The binder, an antibody Fv, covers a patch of a bacterial four helix bundle protein where helix surfaces meet connecting loops. The patch mixes small, nonpolar residues with several charged ones.

Target sequence: MMASVSSYRDLKVWQLGVKLSLAVYEATRAFPAEERFGLTSQLRRCAVSVPSNIAEGNARESTKDYLRHLSIASGSLAEMETQLIIASQLGFMSPAAVEKLQSMCDEESRMLRSLQQALRKKVDI

Starting design: VH: QVQLQQWGAGLLKPSETLSLTCAVYGGSLSGHAWSWIRQPPGKGLEWIGEILPKGGTHYNPSLKSRVTMSVDTSKNQFSLKVSSVTAADTAVYFCARNYGLAPGMAVWGKGTTVTVSS VL: QSVLTQPPSASGTPGQRVSISCSGSSSNIGRNVVWWYQQLPGTAPKLLIFGNNKRPSGVPDRFSGSKSGTSASLAISGLRSEDEADYYCAAFDSSRRAVVFGTGTKVTVL

Folding the sequences together gives this model.
């Protein structure tokens, strides 16, 4: 019996996190070259961190470890949302692109919160 | 080189719906935002809004209630509708490809003159 | 109405330098990048400057852009007869949640 058969790849929260990461890569392609090691790099890093931590937490044996990784994913999501606001205000992203990414972030946040709440109930018992 | 070809009805009566289409040649819709801009006779430019290849939109709030944009990826086209037109909607209408996903237009169509009778 | 103000006209003789101002506010130029467009008579606008001061391929280096505070400027050095056109600044306006264009400047070559 292998845990990989019931793996994180079936989780909608992980699937949306991957889509969000790809959308961030697409949106940052036209950022100024001087941002290569600035906002471009930071946005991509925190975007990838979201699905990565969901996957790592899901693969762990402990519910407390799972919750800890989901907390890291939530922090990375908040960092990404902040940096999207900065990119928008700097004029690097069109309003349609900003709104699409913000909507995806909102949905991801709701899924993370719901999963965390369900897991906290298991731990408290 | 990417070229934009646009068409649609040029003469409308008040209350009708303006409908314009822009076809994209020599390039794909993906990787860019796509805009509509208008220019009333003898006046400056007004941004109408933009659409993404997968259908996300943002409209100028001054026109938002009357504007709808759509994309048809199978035809490599995007479209504008403006409902309930008046004489104030008389203008040359341009489609444009944005500079990537940035809020600026890099490649412009030639324009379509739309006249709304009084 | 436009929220970015430009002089209605500017003129010079061949070889001169002409500057076009664009006055905005903190909600547009003050926090967002500036774009410049050239519109030759009877044609669609053409991108001239992006990212405040960068030229796309094919735009001569005698066109330059700058931005300071809530204002931007386009300079045309070595003015030529083919530069006779209307010029528009543009920027995203965070308050209006829209791209806004300047009032336009007609450049005449004397």
């Amino acid at each position: 019996m292998m845990a990989s058969v019931s793996s994180y790849r079936d989780l909608k929260v992980w699937q949306l996190g991957v889509k969000l990461s790809l959308a961030v890569y697409e949106a940052t392609r036209a950022f100024p070259a001087e941002e290569r090691f600035g906002l471009t790099s930071q946005l991509r890093r925190c975007a990838v961190s979201v699905p990565s931590n969901i996957a790592e937490g899901n693969a762990r044996e402990s519910t407390k470890d799972y919750l800890r990784h989901l907390s890291i994913a939530s922090g990375s999501l908040a960092e990404m949302e902040t940096q999207l606001i900065i990119a928008s205000q700097l004029g690097f992203m069109s309003p349609a692109a900003v709104e699409k990414l913000q909507s995806m972030c909102d949905e991801e946040s709701r899924m993370l919160r719901s999963l965390q709440q369900a897991l906290r109930k298991k731990v408290d018992i | 080189q990417v070229q934009l070809q646009q068409w649609g009805a040029g003469l409308l009566k008040p209350s009708e719906t303006l409908s314009l289409t822009c076809a994209v040649y020599g390039g794909s819709l993906s990787g860019h935002a796509w805009s509509w801009i208008r220019q009333p006779p003898g006046k400056g430019l007004e941004w109408i809004g933009e659409i993404l290849p997968k259908g996300g939109t943002h409209y100028n709030p001054s026109l938002k209630s009357r504007v709808t944009m759509s994309v048809d990826t199978s035809k490599n086209q995007f479209s504008l509708k403006v409902s309930s037109v008046t004489a104030a909607d008389t203008a040359v209408y341009f489609c444009a490809r944005n500079y990537g996903l940035a809020p600026g237009m890099a490649v412009w169509g030639k324009g379509t003159t739309v006249t709304v009778s009084s | 109405q436009s929220v970015l103000t430009q002089p209605p006209s500017a003129s010079g003789t061949p070889g001169q330098r002409v500057s076009i101002s664009c006055s905005g506010s903190s909600s547009n130029i003050g926090r967002n990048v500036v774009w410049w467009y050239q519109q030759l008579p009877g044609t669609a606008p053409k991108l001239l400057i992006f990212g405040n001061n960068k030229r796309p391929s094919g735009v001569p280096d005698r066109f330059s852009g700058s931005k300071s505070g809530t204002s931007a400027s386009l300079a045309i050095s070595g003015l030529r007869s083919e530069d006779e056109a209307d010029y528009y600044c543009a920027a995203f306006d965070s308050s209006r949640r829209a791209v806004v264009f300047g009032t336009g400047t007609k450049v005449t070559v004397l």

All structures here are computed, and every effect on binding is judged from a prediction model's assessment of the interface, with nothing measured. Binder residues carry H: for the heavy chain or L: for the light chain, and residues without a prefix belong to the target. Numbering runs sequentially along each chain and follows no antibody scheme. Each variant is made from the running best, initially the starting design, and compared with it.

What does L:K54->N do in CDR-L2?

Prediction: The variant underperforms the starting design in silico. The lysine forms a salt bridge with target E34, and with asparagine the complex cannot be modelled reliably. A shorter, neutral side chain probably cannot replace that charge pairing.

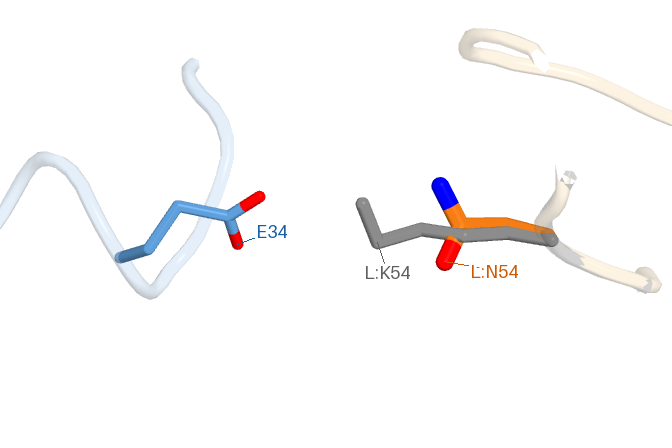
L:K54->N near target E34, overlaid on the earlier pose, with the old side chain gray, the new one orange and the target blue. These views use one predicted model apiece and draw its polar contacts as dashes; only those that persist from model to model count as bonds in the text.

How does H:L101->A fare in CDR-H3?

Prediction: It underperforms in silico. The leucine rests against target E26, A27 and A97 while its backbone hydrogen bonds with S94. The alanine variant's placement is uncertain, but a lone methyl group would likely leave much of that helical surface uncovered.

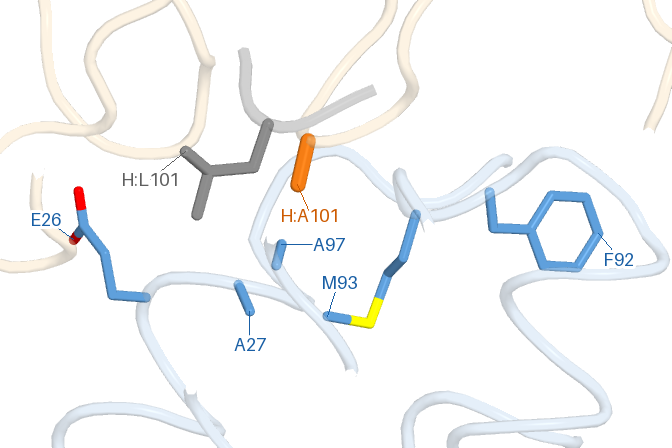
H:L101->A with target E26, A27, F92, M93 and A97.

What follows from H:P103->H, also in CDR-H3?

Prediction: In silico, histidine underperforms by a wide margin. The proline lies against G91, M93 and S94 in a target loop, and no dependable arrangement emerges for its replacement. A larger, polar ring may fit poorly so close to the target's backbone.

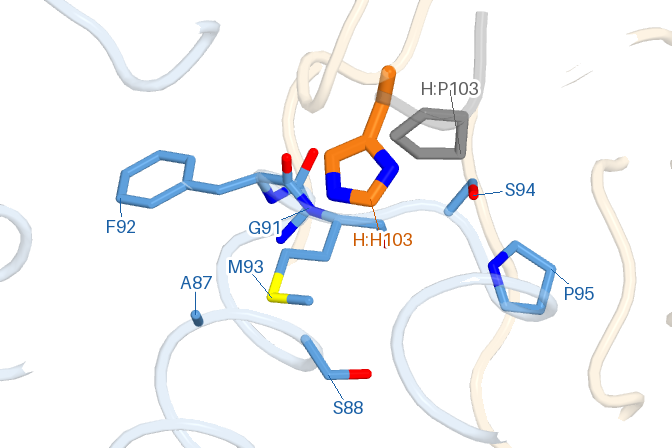
H:P103->H overlaid on the earlier pose, with target residues including G91, M93 and S94.

How does the design respond to L:V33->P in CDR-L1?

Prediction: This variant underperforms the running best in silico. Valine touches target G91, whereas the proline's contacts cannot be assigned with confidence. Proline restricts the backbone and removes its amide hydrogen, either of which could disturb how CDR-L1 meets the target.

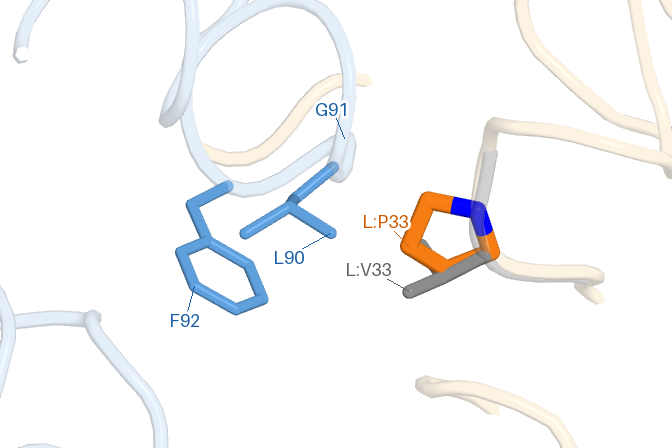
L:V33->P overlaid on the earlier pose, beside target L90, G91 and F92.

What is the effect of H:H58->V in CDR-H2?

Prediction: Valine underperforms histidine in silico. The histidine contacts target P95, A96 and E99 and forms a hydrogen bond with E99. The variant has no trustworthy docking geometry, plausibly because valine has less reach and no side-chain group for that bond.

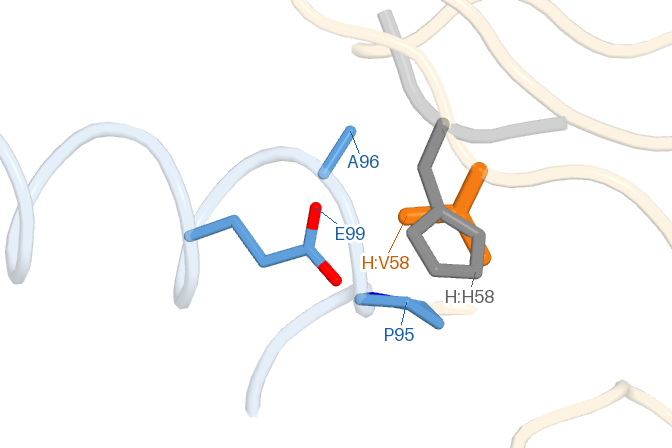
H:H58->V with target P95, A96 and E99.

Where does H:L101->I leave the design?

Prediction: It underperforms heavily in silico. Leucine's contacts with target E26, A27, A97 and S94 give way to an uncertain complex. Isoleucine is the same size but branches nearer the backbone, which might interfere with the hydrogen bonds to S94. Since it does worse than alanine, shape seems to matter alongside volume.

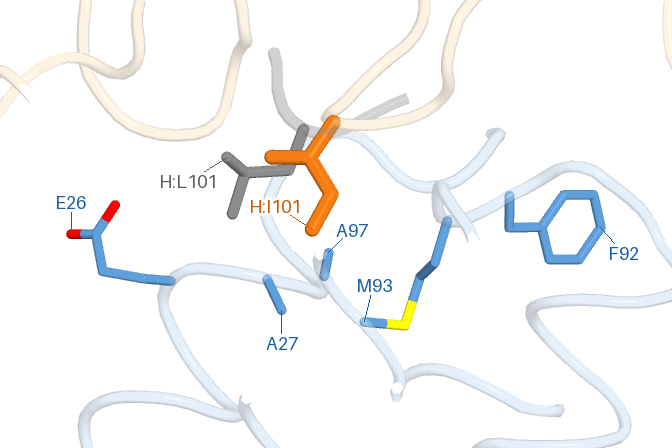
H:L101->I with target E26, A27, F92, M93 and A97.

What happens with H:L101->Y?

Prediction: Tyrosine outperforms leucine in silico, and this variant becomes the running best. It keeps the packing against target E26, A27 and A97 and the backbone hydrogen bonds with S94. The partners are unchanged, so the contacts alone do not explain the gain. Perhaps the flat ring covers the small alanines more fully while, like leucine, avoiding a branch next to the backbone.

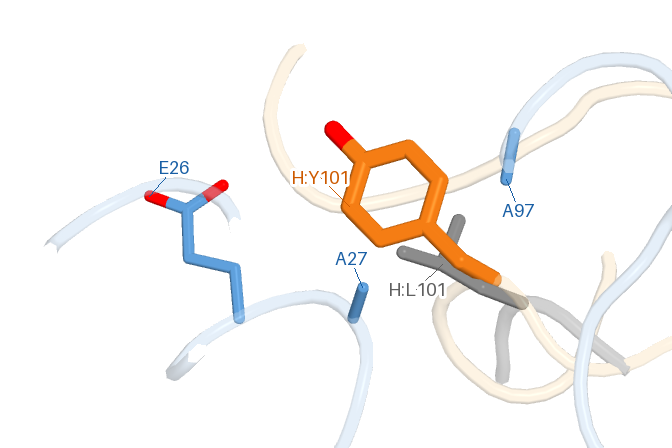
H:L101->Y with target E26, A27 and A97.

With H:Y101 carried forward, how does H:E50->I fare in CDR-H2?

Prediction: The variant greatly underperforms in silico. The glutamate sits against target S94, P95 and A96, hydrogen bonding with S94 and the backbone of A96. Isoleucine's side chain can accept neither bond, which may be why no reliable complex results.

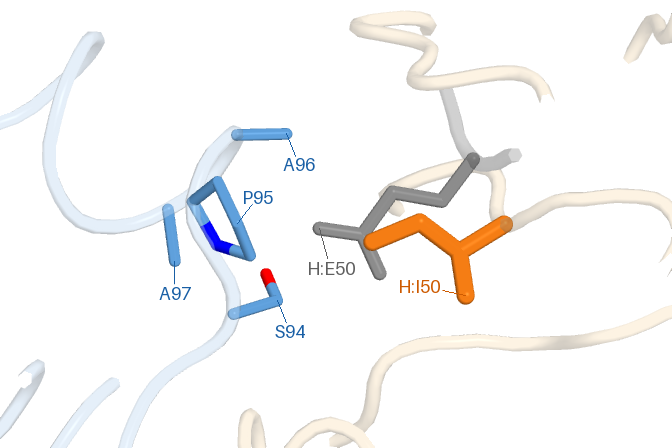
H:E50->I with target S94, P95, A96 and A97.

What does H:P103->V do?

Prediction: Valine underperforms by a large margin in silico. Proline's fit against target G91, M93 and S94 has no well-defined counterpart in the variant. Valine is nonpolar and similar in size, which suggests that proline's ring shape or backbone constraint is what counts.

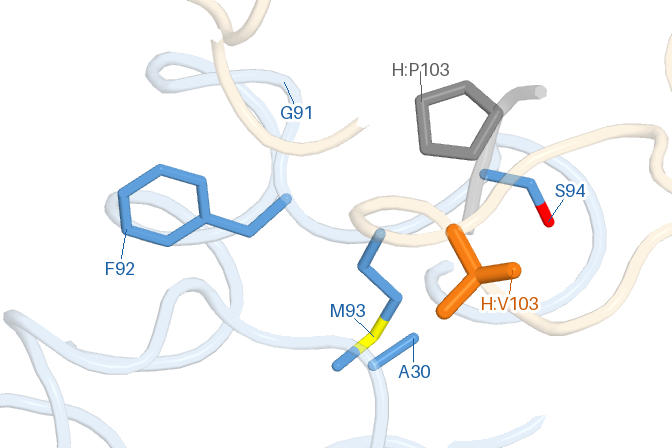
H:P103->V overlaid on the earlier pose, with target A30 and G91 through S94.

How does H:P103->K compare?

Prediction: In silico, it sharply underperforms the running best. The binder can no longer be placed with confidence. Lysine puts a long, flexible, charged chain where a compact ring meets target G91, M93 and S94, and none of these offers an opposite charge.

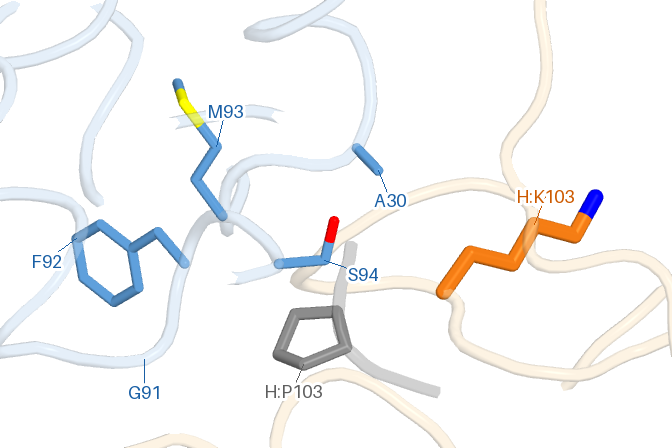
H:P103->K overlaid on the earlier pose, with target A30 and G91 through S94.

What comes of H:P103->T?

Prediction: Threonine strongly underperforms proline in silico, and its contacts are unresolved. A hydroxyl could in principle bond with the target loop around S94, but small size and polarity apparently do not make up for losing the ring.

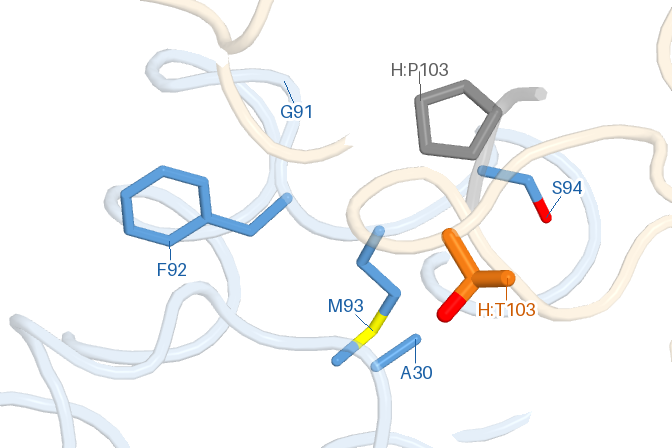
H:P103->T overlaid on the earlier pose, with target A30 and G91 through S94.

How does the design respond to H:E50->K?

Prediction: It underperforms severely in silico. Glutamate accepts hydrogen bonds from target S94 and the A96 backbone, while lysine's side chain can only donate them, and the variant yields no convincing complex. Taken with the isoleucine result, this points to a need for an acceptor here.

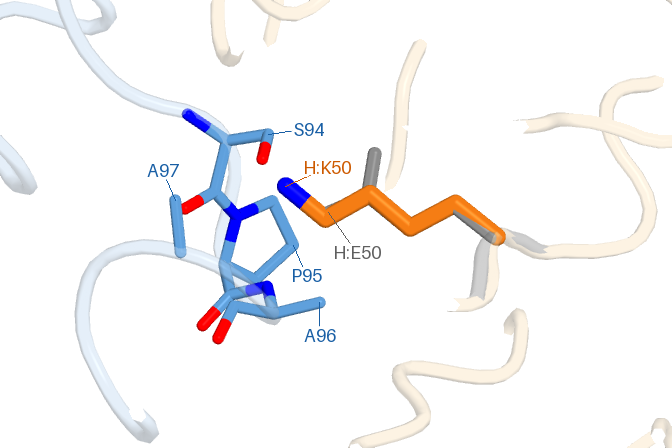
H:E50->K overlaid on the earlier pose, with target S94 through A97.

What is the effect of H:P103->R?

Prediction: By a wide margin, the variant underperforms in silico. Its position on the target is uncertain. Arginine is probably too bulky for proline's place against target G91, M93 and S94, and it also frees the backbone that proline restrains.

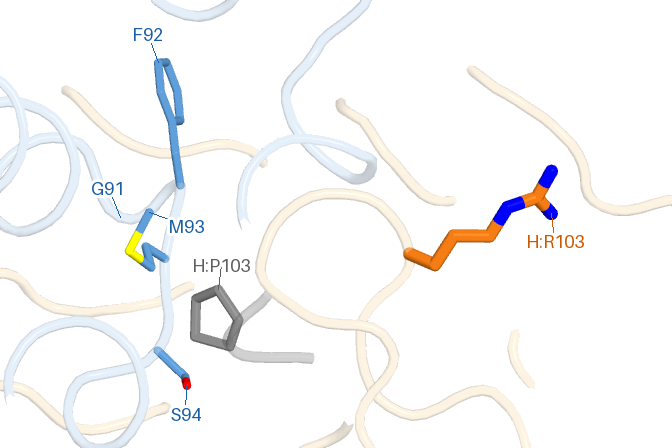
H:P103->R overlaid on the earlier pose, with target G91 through S94.

What follows from H:K54->D in CDR-H2?

Prediction: The variant outperforms the running best in silico and replaces it. This heavy-chain lysine has no consistent contact with the target, whereas aspartate lies against target K100 and forms a salt bridge with it. Reversing the charge likely adds an attraction and may also relieve repulsion between the lysines.

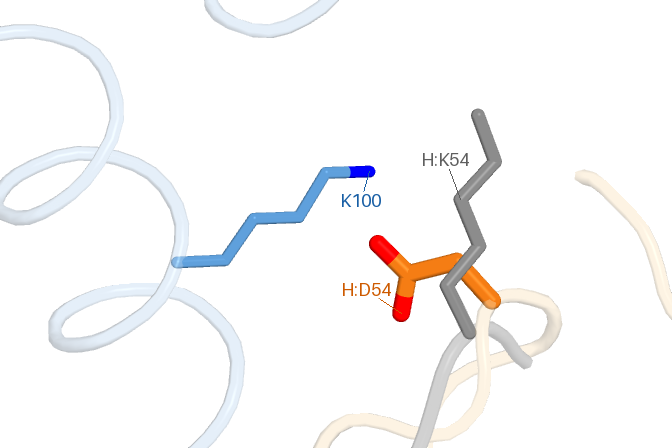
H:K54->D with target K100.

With H:Y101 and H:D54 in place, what does L:F92->Y do in CDR-L3?

Prediction: It roughly matches the running best in silico, and the phenylalanine stays. Either aromatic ring rests on target P95, so the added hydroxyl appears to bring neither benefit nor cost.

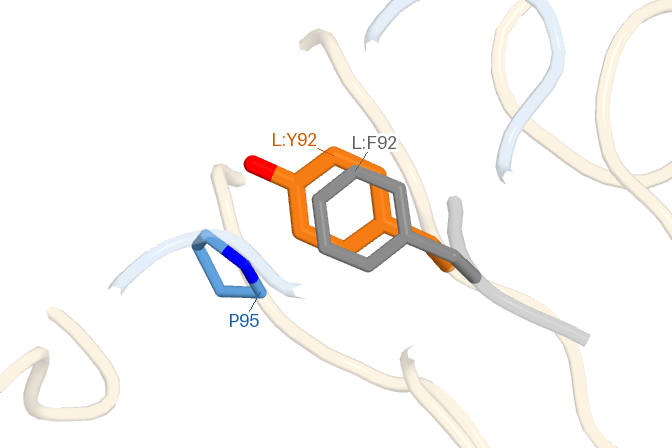
L:F92->Y with target P95.

How does H:P103->A fare?

Prediction: Alanine underperforms in silico, though less severely than the earlier replacements for this proline. It only grazes target G91 and S94 and loses M93. Contacts shift elsewhere too: L:N32 gives up its packing and hydrogen bond with G91, L:V33 trades target F92 for G91, and the H:G31 backbone gains a hydrogen bond to E26. Alanine may be small enough to avoid crowding, yet unable to fill proline's space or hold the loop as firmly.

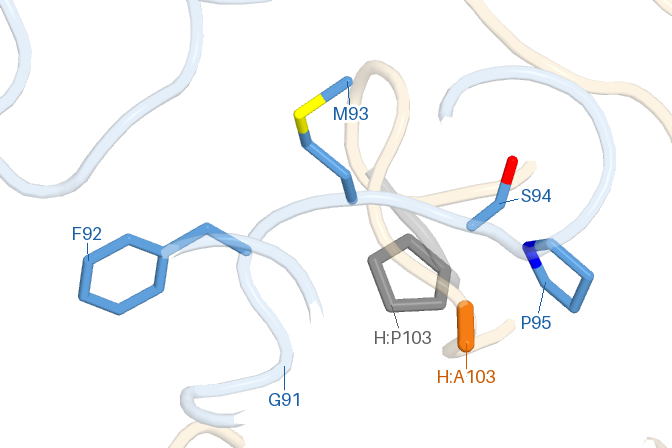
H:P103->A with target G91 through P95.

What happens with L:N32->A in CDR-L1?

Prediction: This variant far outperforms the running best in silico and takes its place. Asparagine presses against target L90 and G91 and hydrogen bonds with the G91 backbone, while alanine merely brushes Q89, L90 and G91. Its neighbours gain, however: L:R31 now hydrogen bonds with Q89, and L:V33 makes a backbone-to-backbone hydrogen bond with L90. The smaller side chain seems to let the loop settle more favorably, so a residue with good contacts of its own can still be worth replacing.

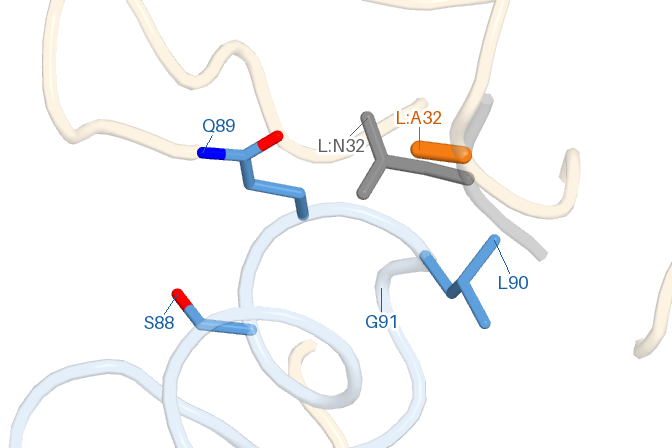
L:N32->A with target S88, Q89, L90 and G91.

The best design overall combines H:L101->Y, H:K54->D and L:N32->A. It greatly outperforms the starting design in silico, and its interface is predicted with confidence.

Final design: VH: QVQLQQWGAGLLKPSETLSLTCAVYGGSLSGHAWSWIRQPPGKGLEWIGEILPDGGTHYNPSLKSRVTMSVDTSKNQFSLKVSSVTAADTAVYFCARNYGYAPGMAVWGKGTTVTVSS VL: QSVLTQPPSASGTPGQRVSISCSGSSSNIGRAVVWWYQQLPGTAPKLLIFGNNKRPSGVPDRFSGSKSGTSASLAISGLRSEDEADYYCAAFDSSRRAVVFGTGTKVTVL

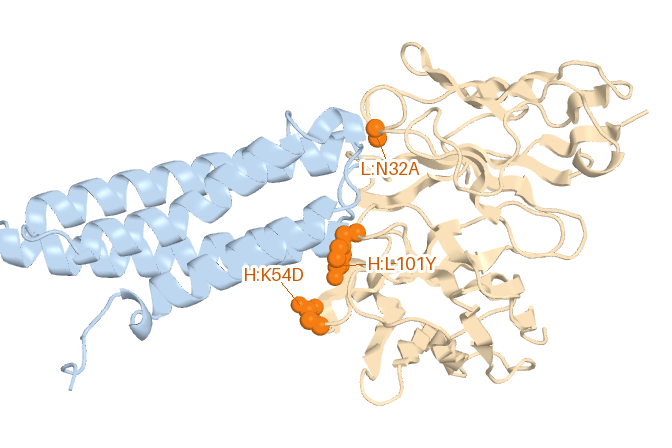
The whole final complex, with the target pale blue, the binder pale orange and the side chains that differ from the start as orange spheres.

The predictions favor a binder that fits closely around the target stretch from Q89 to K100, with CDR-H3 at the centre. H:103 does best as proline, against G91, M93 and S94. At H:101, tyrosine is preferred: it covers E26, A27 and A97, bonds through its backbone with S94 and, in the final model, also hydrogen bonds with E26.

In CDR-H2, the favored side chains are a hydrogen bond acceptor at H:E50 for S94 and A96, a polar ring at H:H58 for E99, and a negative charge at H:D54 for K100. In the light chain, they are a positive charge at L:K54 for E34, either phenylalanine or tyrosine at L:92 over P95, and a small residue at L:32, which appears to let L:R31 and L:V33 bond with Q89 and L90. H:L52 and H:Y99 add packing, though no variant tests them.

The predictions weigh most heavily against replacing H:P103 with a branched or larger side chain, putting isoleucine or lysine at H:50, and using isoleucine at H:101. They also disfavor alanine at H:101 or H:103, proline at L:33, and giving up the polar pairings of H:H58 and L:K54.